# Mutating a minibinder against a Bacillota demethylase

The target is a demethylase from Bacillota, or possibly one domain of it.

Target sequence: MSIRKMKIQQGYIVYQIPAEEIVKLREADCFGNLCDSCNQTIEDTYYIPVLNWGMCKKCFDEWKETAIFYKEDTDFEELNIHWIEKWCDRLNISMTNTTFH

Starting binder, 94 residues: NKFFKRAKRHLAYFAPTLLKYLKNQKAAGNEAVTEELIEKLEKLVTDFEKAESLESLLALSQYFKDNFSAFMTYFQLRKLKQFIEDIADEIAKQ

Modelled complex:
């Protein structure tokens, strides 16, 4: 199974991480078992590099509706994109890209 | 300052998120969450929004960690510790 890398309409990158892949990242101490927004236990995780947070689907959907793109946040987002992709490469986790036009 | 704007925005997002969580915990009967604690965090949310210097962001961030860390996830707290270090480092560059 693979991680889905997507770009939301505002321009931010998000990683949808299925339960079986998030387990590997948890074992590497990259993620916890709680949504960083609501503190509920999660399995499928939406990692949001610009926040450096993992969210459940409900919290991700709510954030996505109100997110605003700020150009000055791009360096922090890119730093965290490199971080997650480095770990996925190290752990042999495959990734599928979704592109918006 | 590009760093200041980004740091302020992330902290100003983090604090209201935790405030929502604490209000839910209090409503659910968690006695560790008092009205006084909620009022302190409400003030902190406003103070983050009004901050105009790295020095005030640092002080507010340290206060946030010292008074609310028991209610943060492990990764929230780790991120906050890193932000505090990054703000302090940025001040030292000046």
């Amino acid at each position: 199974m693979s991680i889905r890398k997507m770009k939301i309409q505002q321009g931010y990158i998000v990683y949808q991480i299925p339960a079986e892949e998030i387990v590997k990242l948890r074992e590497a101490d990259c993620f916890g078992n709680l949504c960083d927004s609501c503190n509920q236990t999660i399995e499928d995780t939406y990692y949001i590099p610009v926040l450096n947070w993992g969210m459940c689907k409900k919290c991700f959907d709510e954030w996505k509706e109100t997110a605003i793109f700020y150009k000055e946040d791009t360096d922090f987002e890119e730093l965290n994109i490199h971080w997650i992709e480095k770990w996925c490469d190290r752990l042999n986790i495959s990734m599928t890209n979704t592109t918006f036009h | 300052n590009k760093f200041f704007k980004r740091a302020k925005r992330h902290l100003a997002y983090f604090a209201p998120t935790l405030l929502k969580y604490l209000k839910n915990q209090k409503a659910a009967g968690n006695e560790a969450v008092t009205e006084e604690l909620i009022e302190k965090l409400e003030k902190l949310v406003t103070d983050f929004e009004k901050a105009e210097s790295l020095e005030s962001l640092l002080a507010l961030s340290q206060y946030f960690k010292d008074n609310f860390s028991a209610f943060m996830t492990y990764f929230q707290l780790r991120k906050l510790k890193q932000f505090i270090e990054d703000i302090a480092d940025e001040i030292a560059k000046q």

The site on the target combines a hydrophobic patch (L51, W53, M55, W63), an acidic helical stretch (E72, D73 and D75, beside F76), and loop residues between D29 and N39. The binder meets it mainly with helices 1 and 4. Every structure and binding effect here is computed, not measured.

Each mutant is made from, and compared with, the best binder so far, called the parent sequence. All mutations are in the binder.

Mutant 1. F75L replaces a helix 4 phenylalanine that only grazes target C30 and D36. The variant is predicted to bind less strongly and is dropped. It cannot be placed reliably on the target, so no contacts are available to explain the loss.

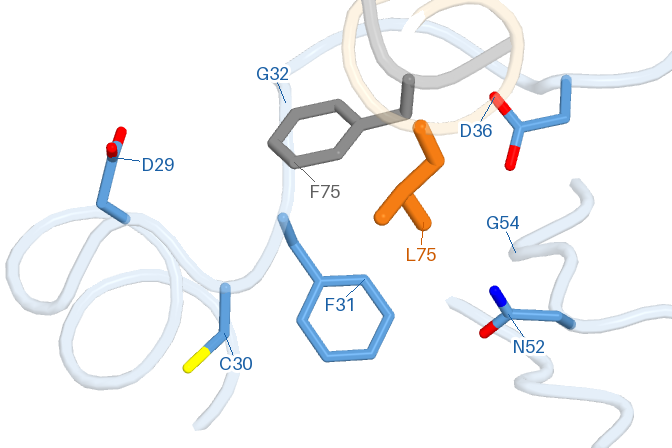
F75L, with the old side chain gray, the new one orange, and target residues including C30, F31 and D36 blue. In every panel, a dashed line is a polar contact in that particular model; the description keeps to bonds found in a majority of the models.

Mutant 2. Y74K puts a positive charge on helix 4, where tyrosine brushes target D29. The computed outcome is a loss of binding, so the parent sequence stays. Lysine forms a salt bridge with target D29, but binder K79 loses its hydrogen bond to the backbone of target L51, and binder R9 and F83 also lose contacts. These shifts may outweigh the new charge pair.

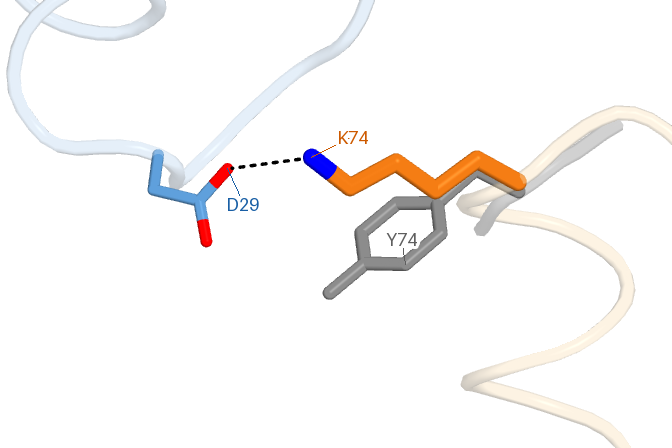
Y74K beside target D29.

Mutant 3. Y21T shortens a helix 1 side chain that rests against target N39. Its predicted effect is to leave binding as it is, and it is not kept. Threonine still reaches N39 and hydrogen-bonds to the backbone of target S37, perhaps making up for the missing ring.

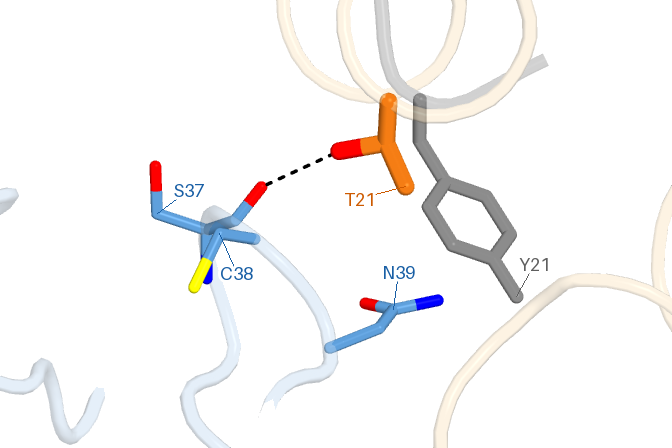
Y21T with target S37, C38 and N39.

Mutant 4. H10I+Q76R alters helices 1 and 4. H10 hydrogen-bonds to the target backbone at V50 and touches target F76, while Q76 bonds to the backbone at D36 and lies against target D36 and W53. The computed call is a loss, and both mutations are discarded. Isoleucine keeps the F76 contact, but its side chain cannot hydrogen-bond; arginine holds D36 but leaves W53. Either could be responsible.

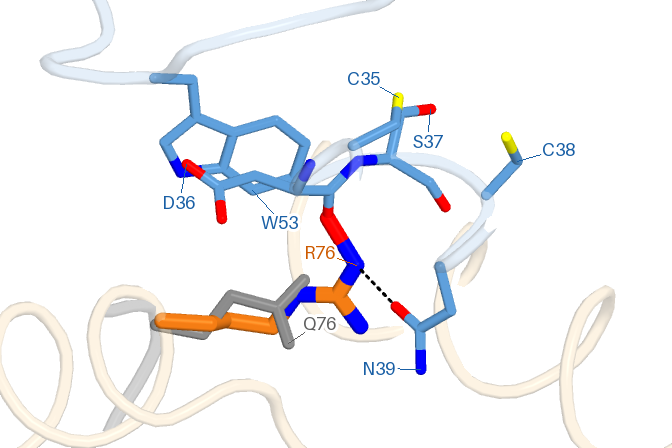
Q76R with target residues including D36, N39 and W53.

Mutant 5. Y13F+K79I removes two polar groups. Y13, on helix 1, nestles against target L51, W53 and W63; K79, on helix 4, touches target N52 and W53 and bonds to the L51 backbone. In predicted binding, the mutant is on par with the parent sequence, which stays. Phenylalanine keeps the same partners, while isoleucine retains only N52. Neither the hydroxyl nor the charge seems essential here, though their effects could cancel.

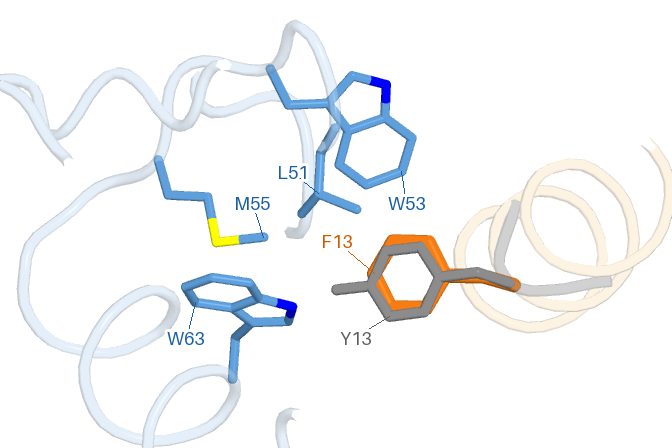
Y13F among target L51, W53, M55 and W63.

Mutant 6. L18F enlarges a helix 1 residue that has no lasting contact with the target. In the model, this variant seems to bind more strongly, and it becomes the parent sequence. Phenylalanine also stays off the interface, but binder Y13 now reaches target M55, Q76 bonds to target N39, and K79 pairs with target D36, while some other contacts lapse. The larger side chain may adjust how the helices sit together.

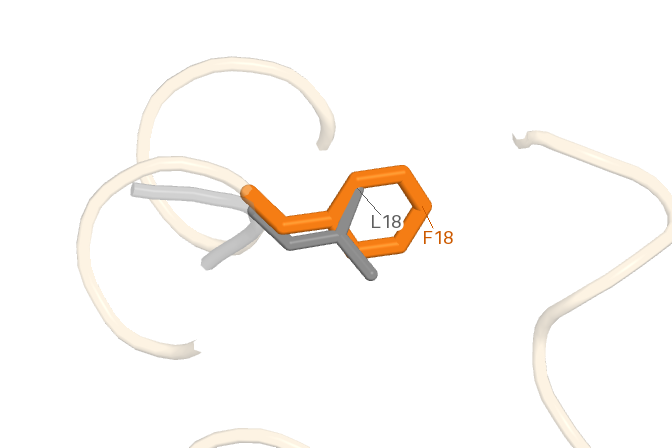
L18F, with no target residue near enough to draw.

Mutant 7. T73S+Y74D changes a loop threonine lying against target L34 and N39, and the adjoining tyrosine that skims target D29. The variant is predicted to bind more strongly, and both mutations carry forward. Serine makes only glancing contacts and aspartate none that persist, yet binder Y21 now meets target C38, and F75 settles against target C30. Smaller residues here may let these neighbors approach more closely.

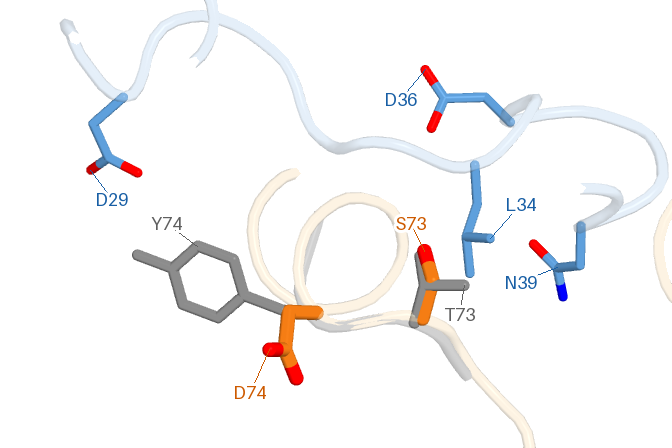
T73S+Y74D with target D29, L34, D36 and N39.

Mutant 8. Y13W enlarges the ring that sits among target L51, W53, M55 and W63. The modelled outcome is a loss of binding, so tyrosine stays. Tryptophan has the same partners, but target W53 trades its contact with binder T17 for one with binder H10. The extra bulk may disturb the fit around this patch.

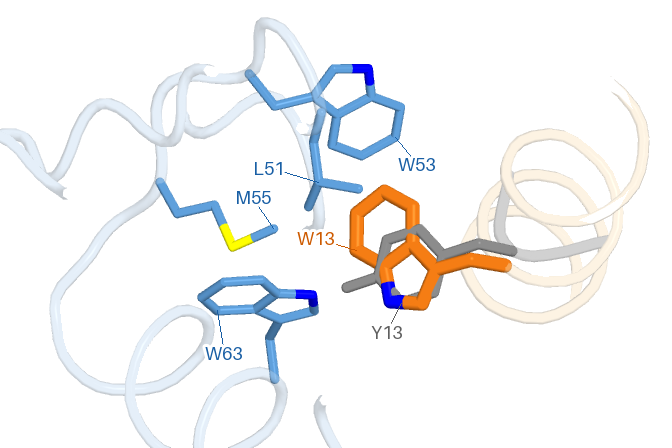
Y13W among target L51, W53, M55 and W63.

Mutant 9. Y13F+F75R removes the hydroxyl at the hydrophobic patch and replaces the ring now lying along target D29, C30, F31 and G32. The pair is predicted to weaken binding and is set aside. F13 keeps its partners. Arginine touches target F31, bonds to the C30 backbone and forms a salt bridge with D36, but no longer covers D29 or G32. Since mutant 5 tolerates Y13F, F75R is the likelier cause, though it is not tested alone.

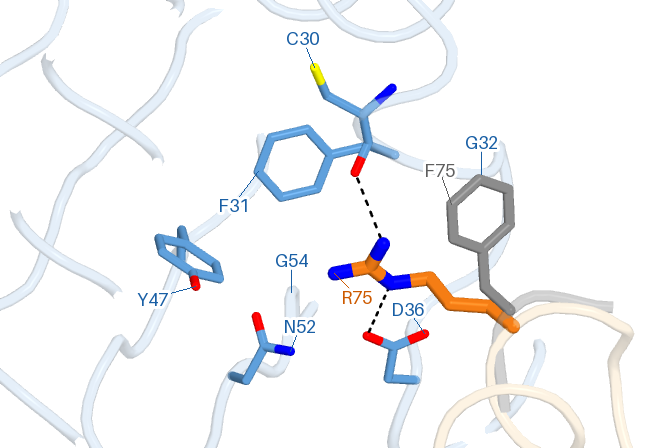
F75R with target residues including C30, F31, G32 and D36.

Mutant 10. F75N exchanges that same ring, spanning target D29 to G32, for a small amide. The computed call is a large loss, and the parent sequence stands. Asparagine hydrogen-bonds to target D36, but the ring's contacts vanish, as does the salt bridge between binder R78 and target D29. A hydrogen bond apparently cannot replace a broad nonpolar face against this loop.

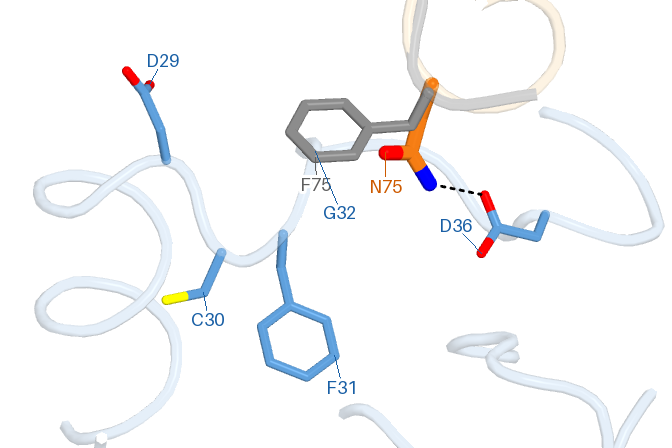
F75N with target D29, C30, F31, G32 and D36.

Mutant 11. K5Y+R9E+F14V+S73L alters helix 1 and the loop before helix 4. K5 touches target E72, R9 meets target Y70 and pairs with E72 and D73, F14 leans on target W53, and S73 grazes target L34, D36 and N39. In predicted binding, the mutant is far inferior to the parent sequence and is rejected. No trustworthy bound arrangement emerges. Glutamate facing an acidic surface and a missing ring at W53 are plausible causes, but neither is isolated.

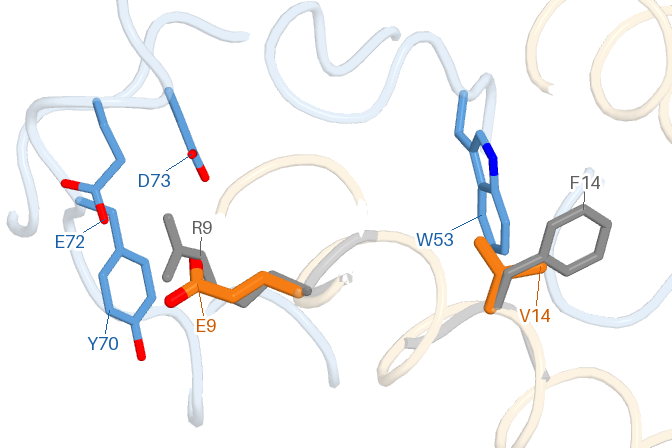
R9E+F14V laid onto the earlier design's pose, with target W53, Y70, E72 and D73.

Mutant 12. F83H puts a more polar ring at a helix 4 position that, in the current parent sequence, makes no sustained target contact. The modelled variant appears to bind more strongly and is adopted. Histidine makes none either, but binder H10 gains contact with target F76 and a hydrogen bond to the V50 backbone. The benefit is presumably indirect.

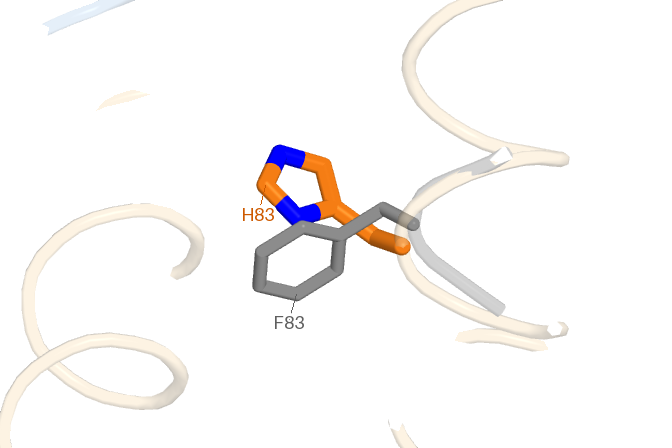
F83H, with no target residue near enough to draw.

Mutant 13. R78K keeps the charge of a helix 4 residue that forms a salt bridge with target D29. The variant is expected to bind less strongly, so arginine stays. Lysine scarcely reaches D29, although binder F75 gains contact with it. Arginine's greater length and forked, hydrogen-bonding tip probably matter as well as its charge.

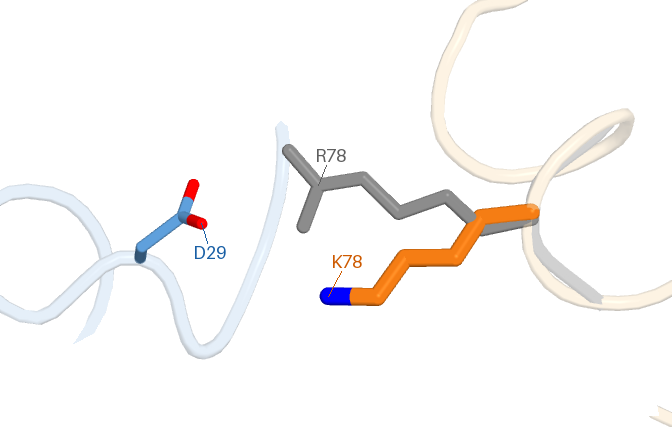
R78K beside target D29.

Mutant 14. K2A+F75S trims a helix 1 lysine touching target E72 and the ring covering target C30, F31 and G32. The predicted outcome is a loss of binding, and neither mutation is kept. Alanine only brushes E72, serine bonds to target D36, and binder R78 loses its bridge to target D29. The resemblance to mutant 10 points toward F75S, though K2A may contribute.

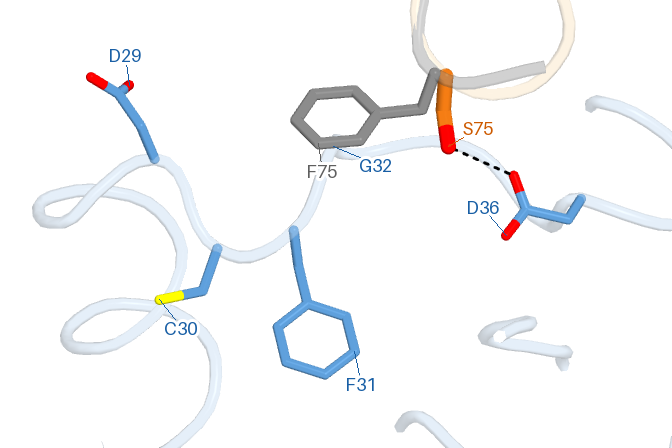
F75S with target D29, C30, F31, G32 and D36.

Mutant 15. A7I+P16A+S61A+A88K changes two residues in helix 1 and one each in helices 3 and 4, none in regular contact with the target. Their computed effect is to strengthen binding, and all four join the parent sequence. The contacts do not explain this: the new residues remain off the interface, binder H10 loses its bond to target V50, and binder Y13 leaves target M55. Alanine favors helices more than proline or serine does, so a steadier fold is one possibility.

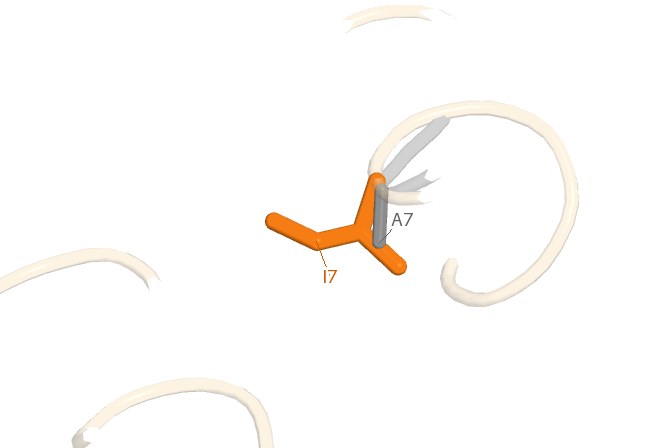
A7I, with no target residue near enough to draw.

Mutant 16. R6S removes a long, charged helix 1 side chain lying against target D73 and F76. The computed call is no change, and the parent sequence is retained. Serine touches target E72 and hydrogen-bonds to D73, while binder H10 switches its bond from target D73 to the V50 backbone. This rearrangement may compensate for the missing arginine.

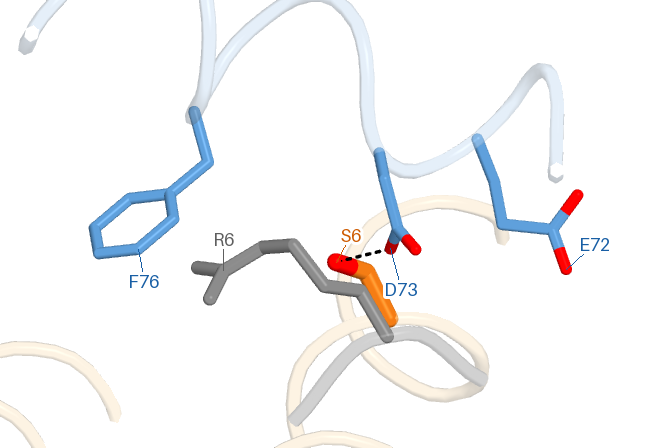
R6S with target E72, D73 and F76.

Mutant 17. H10Q+T17F changes two helix 1 residues: H10 bonds to target D73 and touches F76, and T17 fits against target S37 and W53. In predicted binding, the pair leaves the binder far behind the parent sequence and is discarded. Glutamine keeps F76 and bonds to the target backbone at V50, while phenylalanine keeps only W53. Binder Y13 loses W53, and binder K79 loses its bond to the backbone of target N52. Crowding by the new ring is plausible, although H10Q may share the blame.

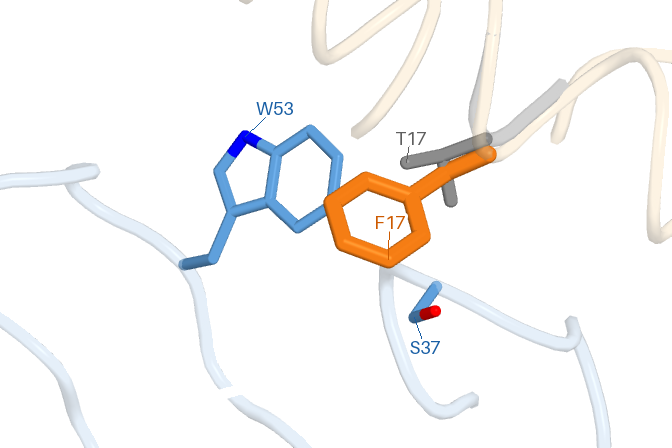
T17F with target S37 and W53.

The best design is mutant 15, which carries A7I+P16A+L18F+S61A+T73S+Y74D+F83H+A88K. It is predicted to bind far more strongly than the starting binder, and its interface is modelled with confidence.

Final sequence: NKFFKRIKRHLAYFAATFLKYLKNQKAAGNEAVTEELIEKLEKLVTDFEKAESLESLLALAQYFKDNFSAFMSDFQLRKLKQHIEDIKDEIAKQ

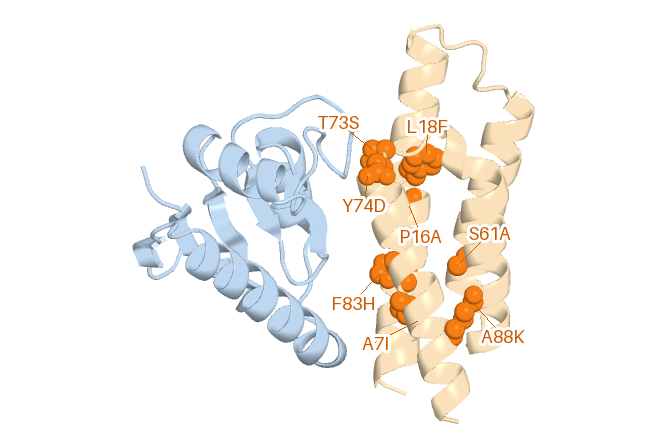
The final complex, with the target pale blue, the binder pale orange, and side chains that differ from the start as orange spheres.

On binder helix 1, the predictions favor aromatic rings at 13 and 14 against target W53, with the first also meeting L51, and a compact threonine at 17. Tyrosine suits position 13, and phenylalanine appears tolerable, but tryptophan does not. Toward the target's acidic helix, the favored design keeps a positive R9 and a hydrogen-bonding H10, although the evidence for 9, 10, 14 and 17 comes only from combined mutations. Positions 6 and 21 accept smaller polar residues.

On binder helix 4, the predictions favor phenylalanine at 75 against target C30 to G32 and arginine at 78 opposite target D29, with Q76 and K79 supplying polar contacts around target D36. They argue against trading the ring at 75 for leucine or a polar group, and against lysine at 74 or 78. Above all, they favor keeping these contact residues while adjusting the positions around and behind them.